# Design review: a nanobody against a Lachnospiraceae AraC family transcriptional regulator

Target sequence, possibly a single domain of the regulator: MNLDYLSHIFSTKTGASLSSYIMDERMAAAKRLLATTSFSPQQICDQIGIANVSYFYRQFKKSSGVTPQQYREKHFHG

Starting nanobody (VHH) sequence: QVQLQESGGGLVQAGGSLRLSCAASGTIAILHIDGWYRQAPGKEREFVATILGSGLTIYADSVKGRFTISRDNAKNTVYLQMNSLKPEDTAVYYCAVLDLNGRIRSYWGQGTQVTVSS

The site on the target is mostly helical. It includes an N-terminal stretch rich in nonpolar side chains (Met1, Leu3, Tyr5, Leu6, Ile9, Phe10), followed by Lys13 and Thr14. Further along come Tyr21, Ile22, Glu25, Arg26, Ala29 and Leu33, then Asp46 to Ala51, where a helix gives way to a loop. Numbering is sequential along each chain and follows no antibody scheme.

All structures and binding outcomes here are computed rather than measured. Each variant is built on, and compared with, the best design so far, called the parent sequence. The first parent is the starting nanobody, which cannot be placed reliably on the target.

## Variant 1: I58F+L98Y

The replacements I58F+L98Y roughly match the parent sequence in predicted standing and are not kept. They put aromatic rings at aliphatic positions in CDR2 and CDR3, but the binder's placement remains too uncertain to assign contacts.

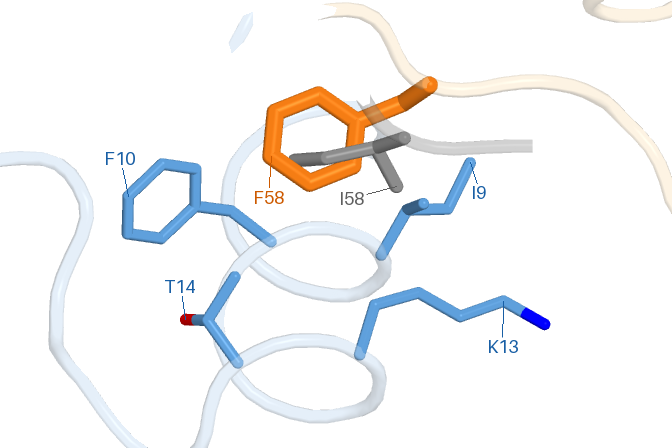
Binder replacement I58F, with the old side chain in gray, the new one in orange, and target Ile9, Phe10, Lys13 and Thr14 in blue. Dashes in these pictures mark polar contacts in a single prediction; the description keeps to bonds found in a majority of the models.

## Variant 2: L56Y+Y59F

Following L56Y+Y59F, predicted affinity is about maintained, and the parent sequence stands. CDR2 gains a phenol ring at position 56 and loses a hydroxyl at 59, without settling into a dependable binding mode.

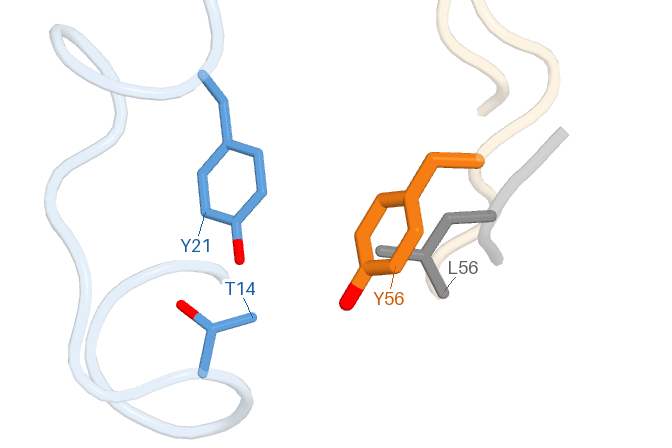
Binder replacement L56Y beside target Thr14 and Tyr21.

## Variant 3: L52S+I58E

With L52S+I58E in place, the modelled binder appears to match the parent sequence, and neither replacement is retained. Hydrophobic CDR2 side chains give way to a small hydroxyl and a negative charge. As neither design docks convincingly, the tie says little about what these positions need.

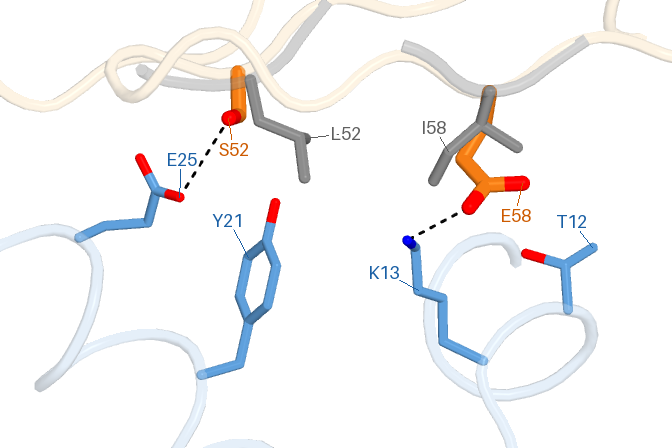
Binder replacements L52S+I58E with target Thr12, Lys13, Tyr21 and Glu25, the old binder laid onto the new pose.

## Variant 4: L100W+N101W

The pair L100W+N101W ranks about level with the parent sequence in the prediction and is set aside. Adjacent tryptophans add considerable aromatic surface to CDR3, yet no well-defined interface emerges.

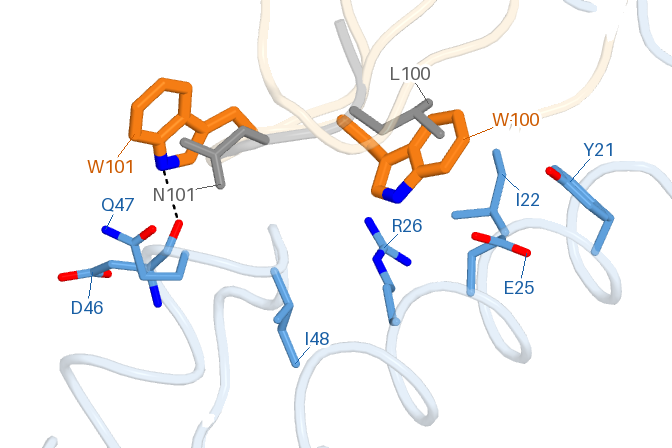
Binder replacements L100W+N101W with target Tyr21, Ile22, Glu25, Arg26 and Asp46 to Ile48.

## Variant 5: I30S+L100Q

After I30S+L100Q, predicted affinity decreases relative to the parent sequence, which is retained. Both replacements make an aliphatic position polar, one in CDR1 and one in CDR3. Lost hydrophobic surface may be the cost, but there are no trustworthy contacts to confirm this or to separate the two.

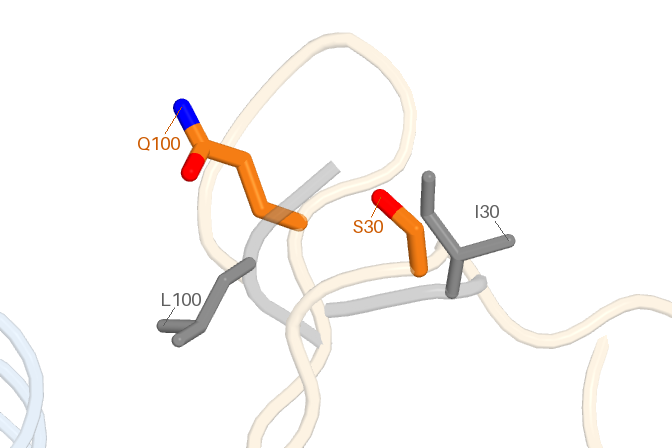
Binder replacements I30S+L100Q, the old binder laid onto the new pose, with no target residue close enough to draw.

## Variant 6: I58V+N101T

Carrying I58V+N101T, the binder is predicted to perform much like the parent sequence, so the pair is dropped. Valine trims a carbon from CDR2, and threonine keeps the CDR3 position small and polar. The binder's orientation stays unresolved.

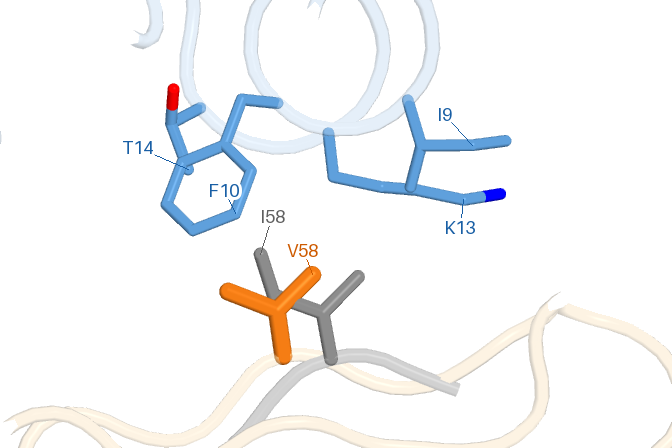
Binder replacement I58V near target Ile9, Phe10, Lys13 and Thr14.

## Variant 7: L31I+N101H

For L31I+N101H, computed standing is about that of the parent sequence, which stays in place. Moving the side-chain branch at CDR1 position 31 and exchanging an amide for an imidazole in CDR3 leaves the docking uncertain.

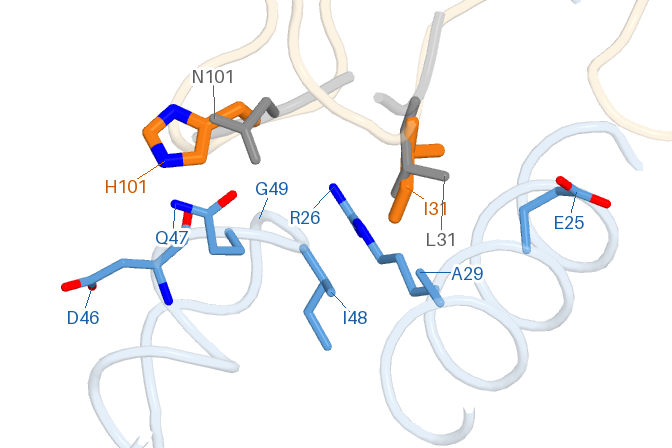
Binder replacements L31I+N101H with target Glu25, Arg26, Ala29 and Asp46 to Gly49.

## Variant 8: S54W+N101W

Following S54W+N101W, expected affinity holds near that of the parent sequence, and neither tryptophan is kept. Large rings replace small polar groups in CDR2 and CDR3, and again the added bulk yields no credible pose.

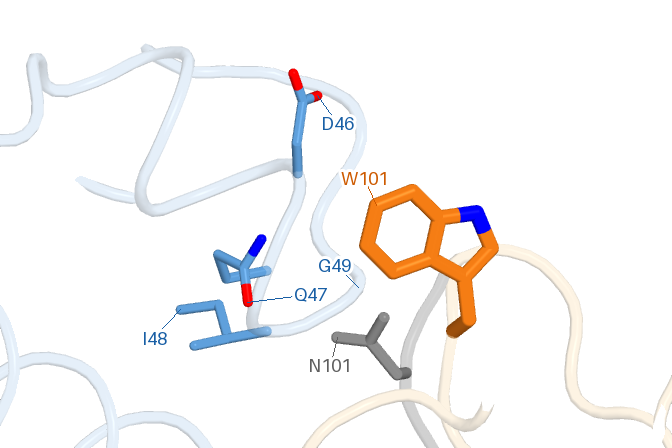
Binder replacement N101W beside target Asp46, Gln47, Ile48 and Gly49.

## Variant 9: I30M+G102I

With I30M+G102I in place, the binder is predicted to outbind the parent sequence by a large margin, and it becomes the new parent. The complex now has a well-defined arrangement. In CDR1, binder Met30 rests against target Leu33 and Gln47. In CDR3, binder Ile102 covers the target loop of Gly49, Ile50 and Ala51.

Methionine is longer and more flexible than the isoleucine it replaces, while Ile102 supplies a nonpolar side chain where glycine has none. Together they plausibly anchor the two loops on neighbouring patches, although this variant cannot divide the credit.

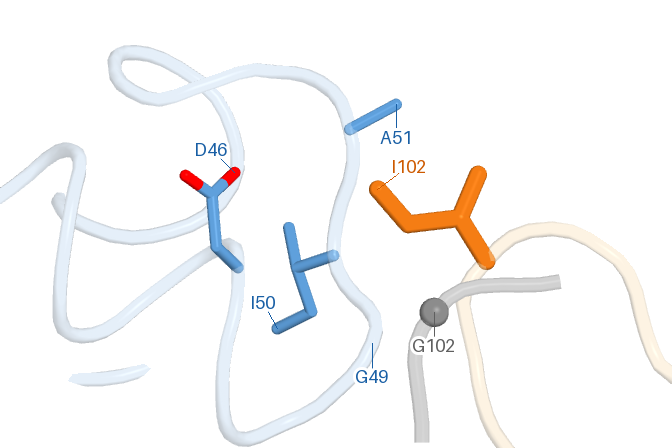
Binder replacement G102I with target Asp46, Gly49, Ile50 and Ala51.

## Variant 10: S54I+S106Y

The set S54I+S106Y about equals the parent sequence in predicted standing and is not adopted. Binder Ser54 lies against target Tyr21 and makes a backbone hydrogen bond to it, whereas Ile54 only grazes target Tyr21 and Glu25. Binder Ser106 hydrogen-bonds to the backbone of target Met1, while Tyr106 leans on target Asn2 instead.

Elsewhere, binder Phe47 gains a backbone hydrogen bond to target Tyr5, and binder Ala96 and Leu98 lose their packing against target Met1. The gains and losses may offset each other.

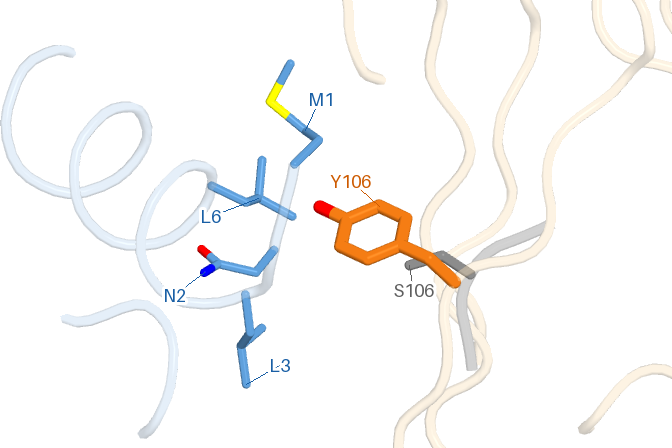
Binder replacement S106Y with target Met1, Asn2, Leu3 and Leu6.

## Variant 11: H32Y+S54G

After H32Y+S54G, predicted affinity is essentially maintained, and the parent sequence is unchanged. Binder position 32 makes no lasting contact as either histidine or tyrosine. Binder Gly54 gives up serine's packing against target Tyr21 but keeps the backbone hydrogen bond, which needs no side chain. New contacts, from binder Met30 to target Ala29 and from binder Leu56 to target Phe10, bring no net benefit.

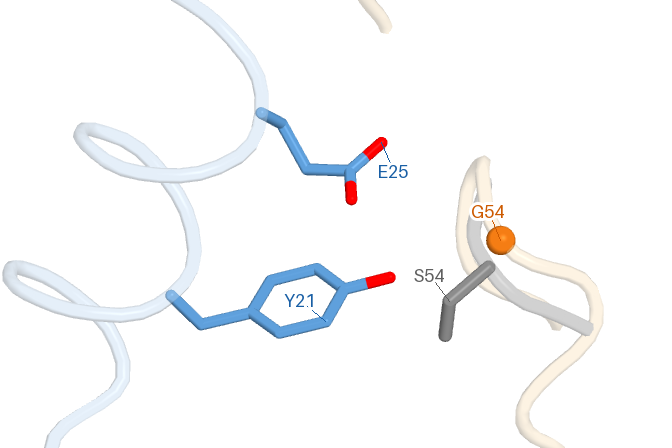
Binder replacement S54G beside target Tyr21 and Glu25.

## Variant 12: T50S+I102A

With T50S+I102A, the modelled binder underperforms the parent sequence and is discarded. Binder Ala102 still meets target Ala51 and forms a backbone-to-backbone hydrogen bond with target Gly49, but lacks isoleucine's packing over Gly49 and Ile50. Binder Thr50 brushes target Met1 and Leu6, whereas Ser50 brushes only Leu6, and binder Ala96 comes away from Met1. Both replacements remove nonpolar surface, so either could contribute.

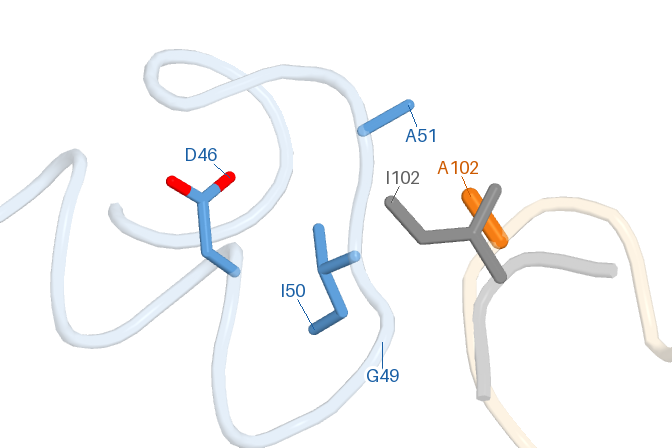
Binder replacement I102A with target Asp46, Gly49, Ile50 and Ala51.

## Variant 13: L31Y

The single replacement L31Y falls far below the parent sequence in predicted standing and is rejected. Binder Leu31 nestles among target Arg26, Ala29 and Ile48, and with tyrosine there the binder can no longer be placed with confidence. A likely reading is that this space suits a compact aliphatic group and cannot take a longer, rigid ring with a polar tip.

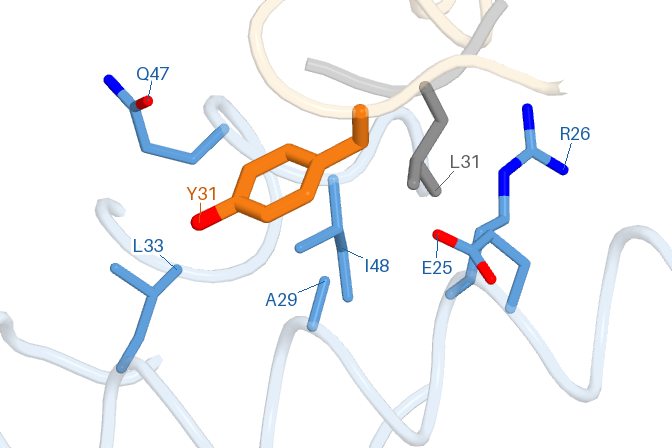
Binder replacement L31Y with target Glu25, Arg26, Ala29, Leu33, Gln47 and Ile48.

## Variant 14: T50S

Following T50S alone, predicted affinity decreases, so the parent sequence keeps Thr50. Serine loses threonine's light contact with target Met1 and Leu6. Binder Ile58 also leaves target Thr14, and binder Ala96 and Leu98 leave target Met1, although binder Arg45 now reaches it.

Threonine's methyl group may therefore support the surrounding packing more than its own faint contacts suggest. Because T50S is unfavorable by itself, the decline in variant 12 cannot be pinned on I102A.

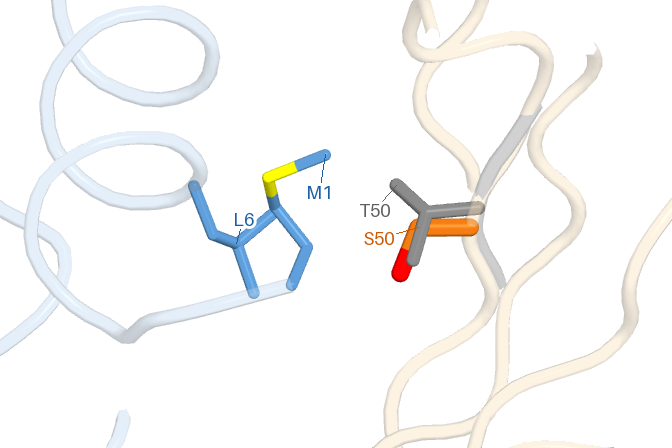
Binder replacement T50S near target Met1 and Leu6.

## Variant 15: S54G+N101D

With S54G+N101D in place, the binder is expected to match the parent sequence, and the pair is not carried forward. The backbone hydrogen bond at binder position 54 shifts from target Tyr21 to Glu25, and binder Leu56 again meets target Phe10. Binder Asn101 skims target Arg26, Asp46 and Gly49, while Asp101 skims only Arg26 and Gly49. Repulsion between the aspartates could explain that difference.

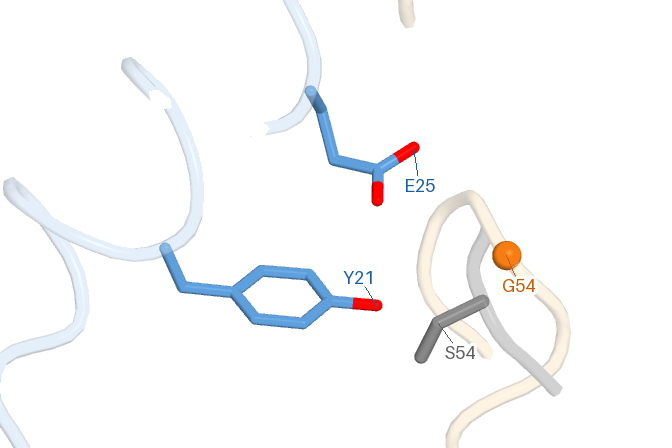
Binder replacement S54G with target Tyr21 and Glu25.

## Variant 16: M30I+I58F

The pair M30I+I58F ranks below the parent sequence in the prediction and is dropped. Returning binder position 30 to isoleucine preserves contact with target Gln47 but loses target Leu33. Binder Phe58 lies against the same target residues as Ile58, namely Phe10, Lys13 and Thr14. The contacts suggest that methionine's reach matters, though a poorer fit of the ring at 58 cannot be excluded.

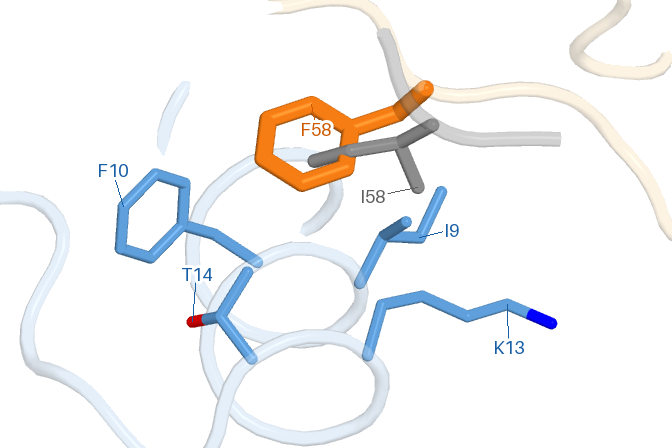
Binder replacement I58F with target Ile9, Phe10, Lys13 and Thr14.

## Variant 17: D34Y+S54G

After D34Y+S54G, predicted affinity increases, and both replacements enter the parent sequence. Binder Tyr34, like Asp34, makes only marginal contact with target Met1, and binder Gly54 retains the backbone hydrogen bond to target Tyr21. Binder Leu56 and Leu98 gain packing against target Phe10 and Leu3 respectively, while binder Ile58 loses target Thr14.

The Leu56 contact also accompanies S54G in variants 11 and 15, which only tie. That hints at a role for D34Y, perhaps through removing a charge near the target's nonpolar N-terminal residues, but neither replacement is tested alone.

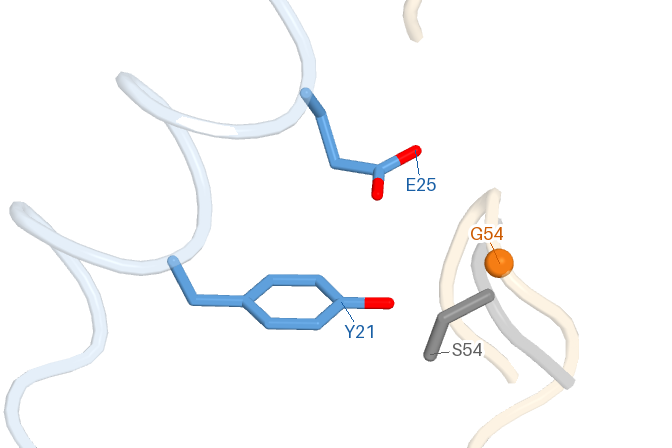
Binder replacement S54G near target Tyr21 and Glu25.

## Variant 18: N101G

With N101G in place, the modelled binder appears to outbind the parent sequence and succeeds it. Binder Gly101 keeps asparagine's glancing contacts with target Arg26 and Gly49 and loses the one with Asp46. The contacts do not explain the gain. Glycine's backbone freedom may help CDR3 seat the flanking Leu100 and Ile102.

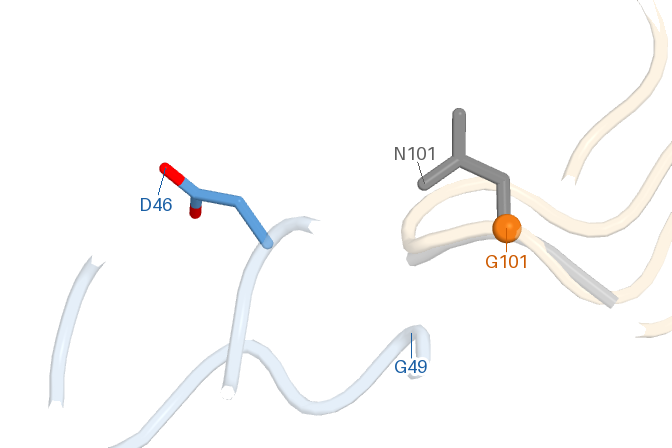
Binder replacement N101G beside target Asp46 and Gly49.

## Variant 19: G53Y+G55T

The set G53Y+G55T outperforms the parent sequence in the prediction and is kept. Binder Gly53 scarcely reaches target Tyr21 and Glu25, whereas Tyr53 lies against both and adds a backbone hydrogen bond to Tyr21. An aromatic ring suits a surface formed by another ring and the methylenes of a glutamate. Binder position 55 has no persistent contact before or after, so Tyr53 is the likelier contributor, though Thr55 could influence loop shape.

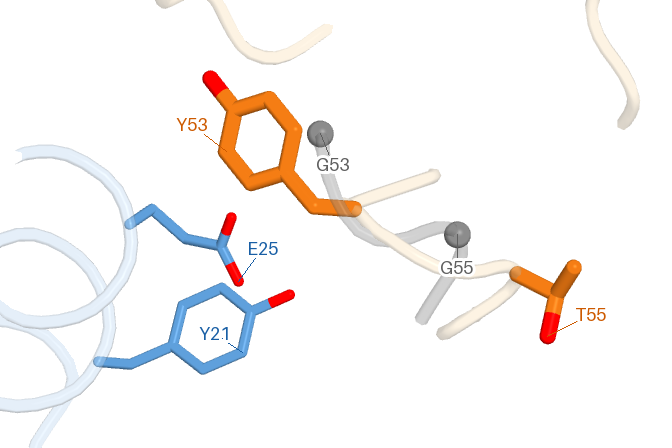
Binder replacements G53Y+G55T with target Tyr21 and Glu25.

## Combined design: I30M+D34Y+G53Y+S54G+G55T+N101G+G102I

Variant 19 is the best design overall, and it inherits the replacements of variants 9, 17 and 18. It is predicted to bind far better than the starting nanobody, through a confidently modelled interface.

Final sequence: QVQLQESGGGLVQAGGSLRLSCAASGTIAMLHIYGWYRQAPGKEREFVATILYGTLTIYADSVKGRFTISRDNAKNTVYLQMNSLKPEDTAVYYCAVLDLGIRIRSYWGQGTQVTVSS

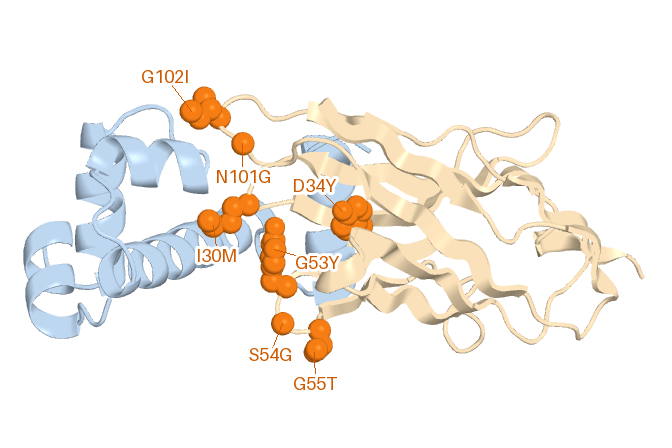
The whole final complex, with the target in pale blue, the binder in pale orange and the side chains that differ from the start as orange spheres.

## What this target wants from a binder

The predictions favor a broad, mainly hydrophobic interface. The largest gain comes from a pair of nonpolar side chains: flexible binder Met30 against target Leu33 and Gln47, and branched binder Ile102 on the target loop at Gly49 and Ala51. Binder position 31, against target Arg26, favors leucine over tyrosine. Binder Leu100 meets target Ile22 and makes a backbone hydrogen bond to Arg26, and glycine is favored next to it at position 101.

In CDR2, the predictions favor aliphatic and aromatic side chains around the target's rings. Binder Leu52 and Leu56 cover target Phe10 and Tyr21, binder Tyr53 engages target Tyr21 and Glu25, and binder Ile58 spans target Phe10 and Lys13. Binder Thr50, together with Ile33 of CDR1, sits on target Leu6.

The framework and the flanks of CDR3 complete the modelled interface. Binder Tyr37, Ala96, Ser106 and Trp108 surround target Met1, binder Leu98 meets target Leu3, and binder Phe47 covers target Tyr5 and Ile9. Binder Asp61 forms a salt bridge with target Lys13. Most of these positions are never varied, so their importance is inferred from the structure alone. Binder Tyr34 and Gly54 are supported only as a pair.

The predictions argue most strongly against tyrosine at binder position 31, and also against trimming Thr50 to serine or combining Ile30 with Phe58. They offer no assurance about replacements that merely tie before the binder has a defined pose, since a tie there says little about a formed interface.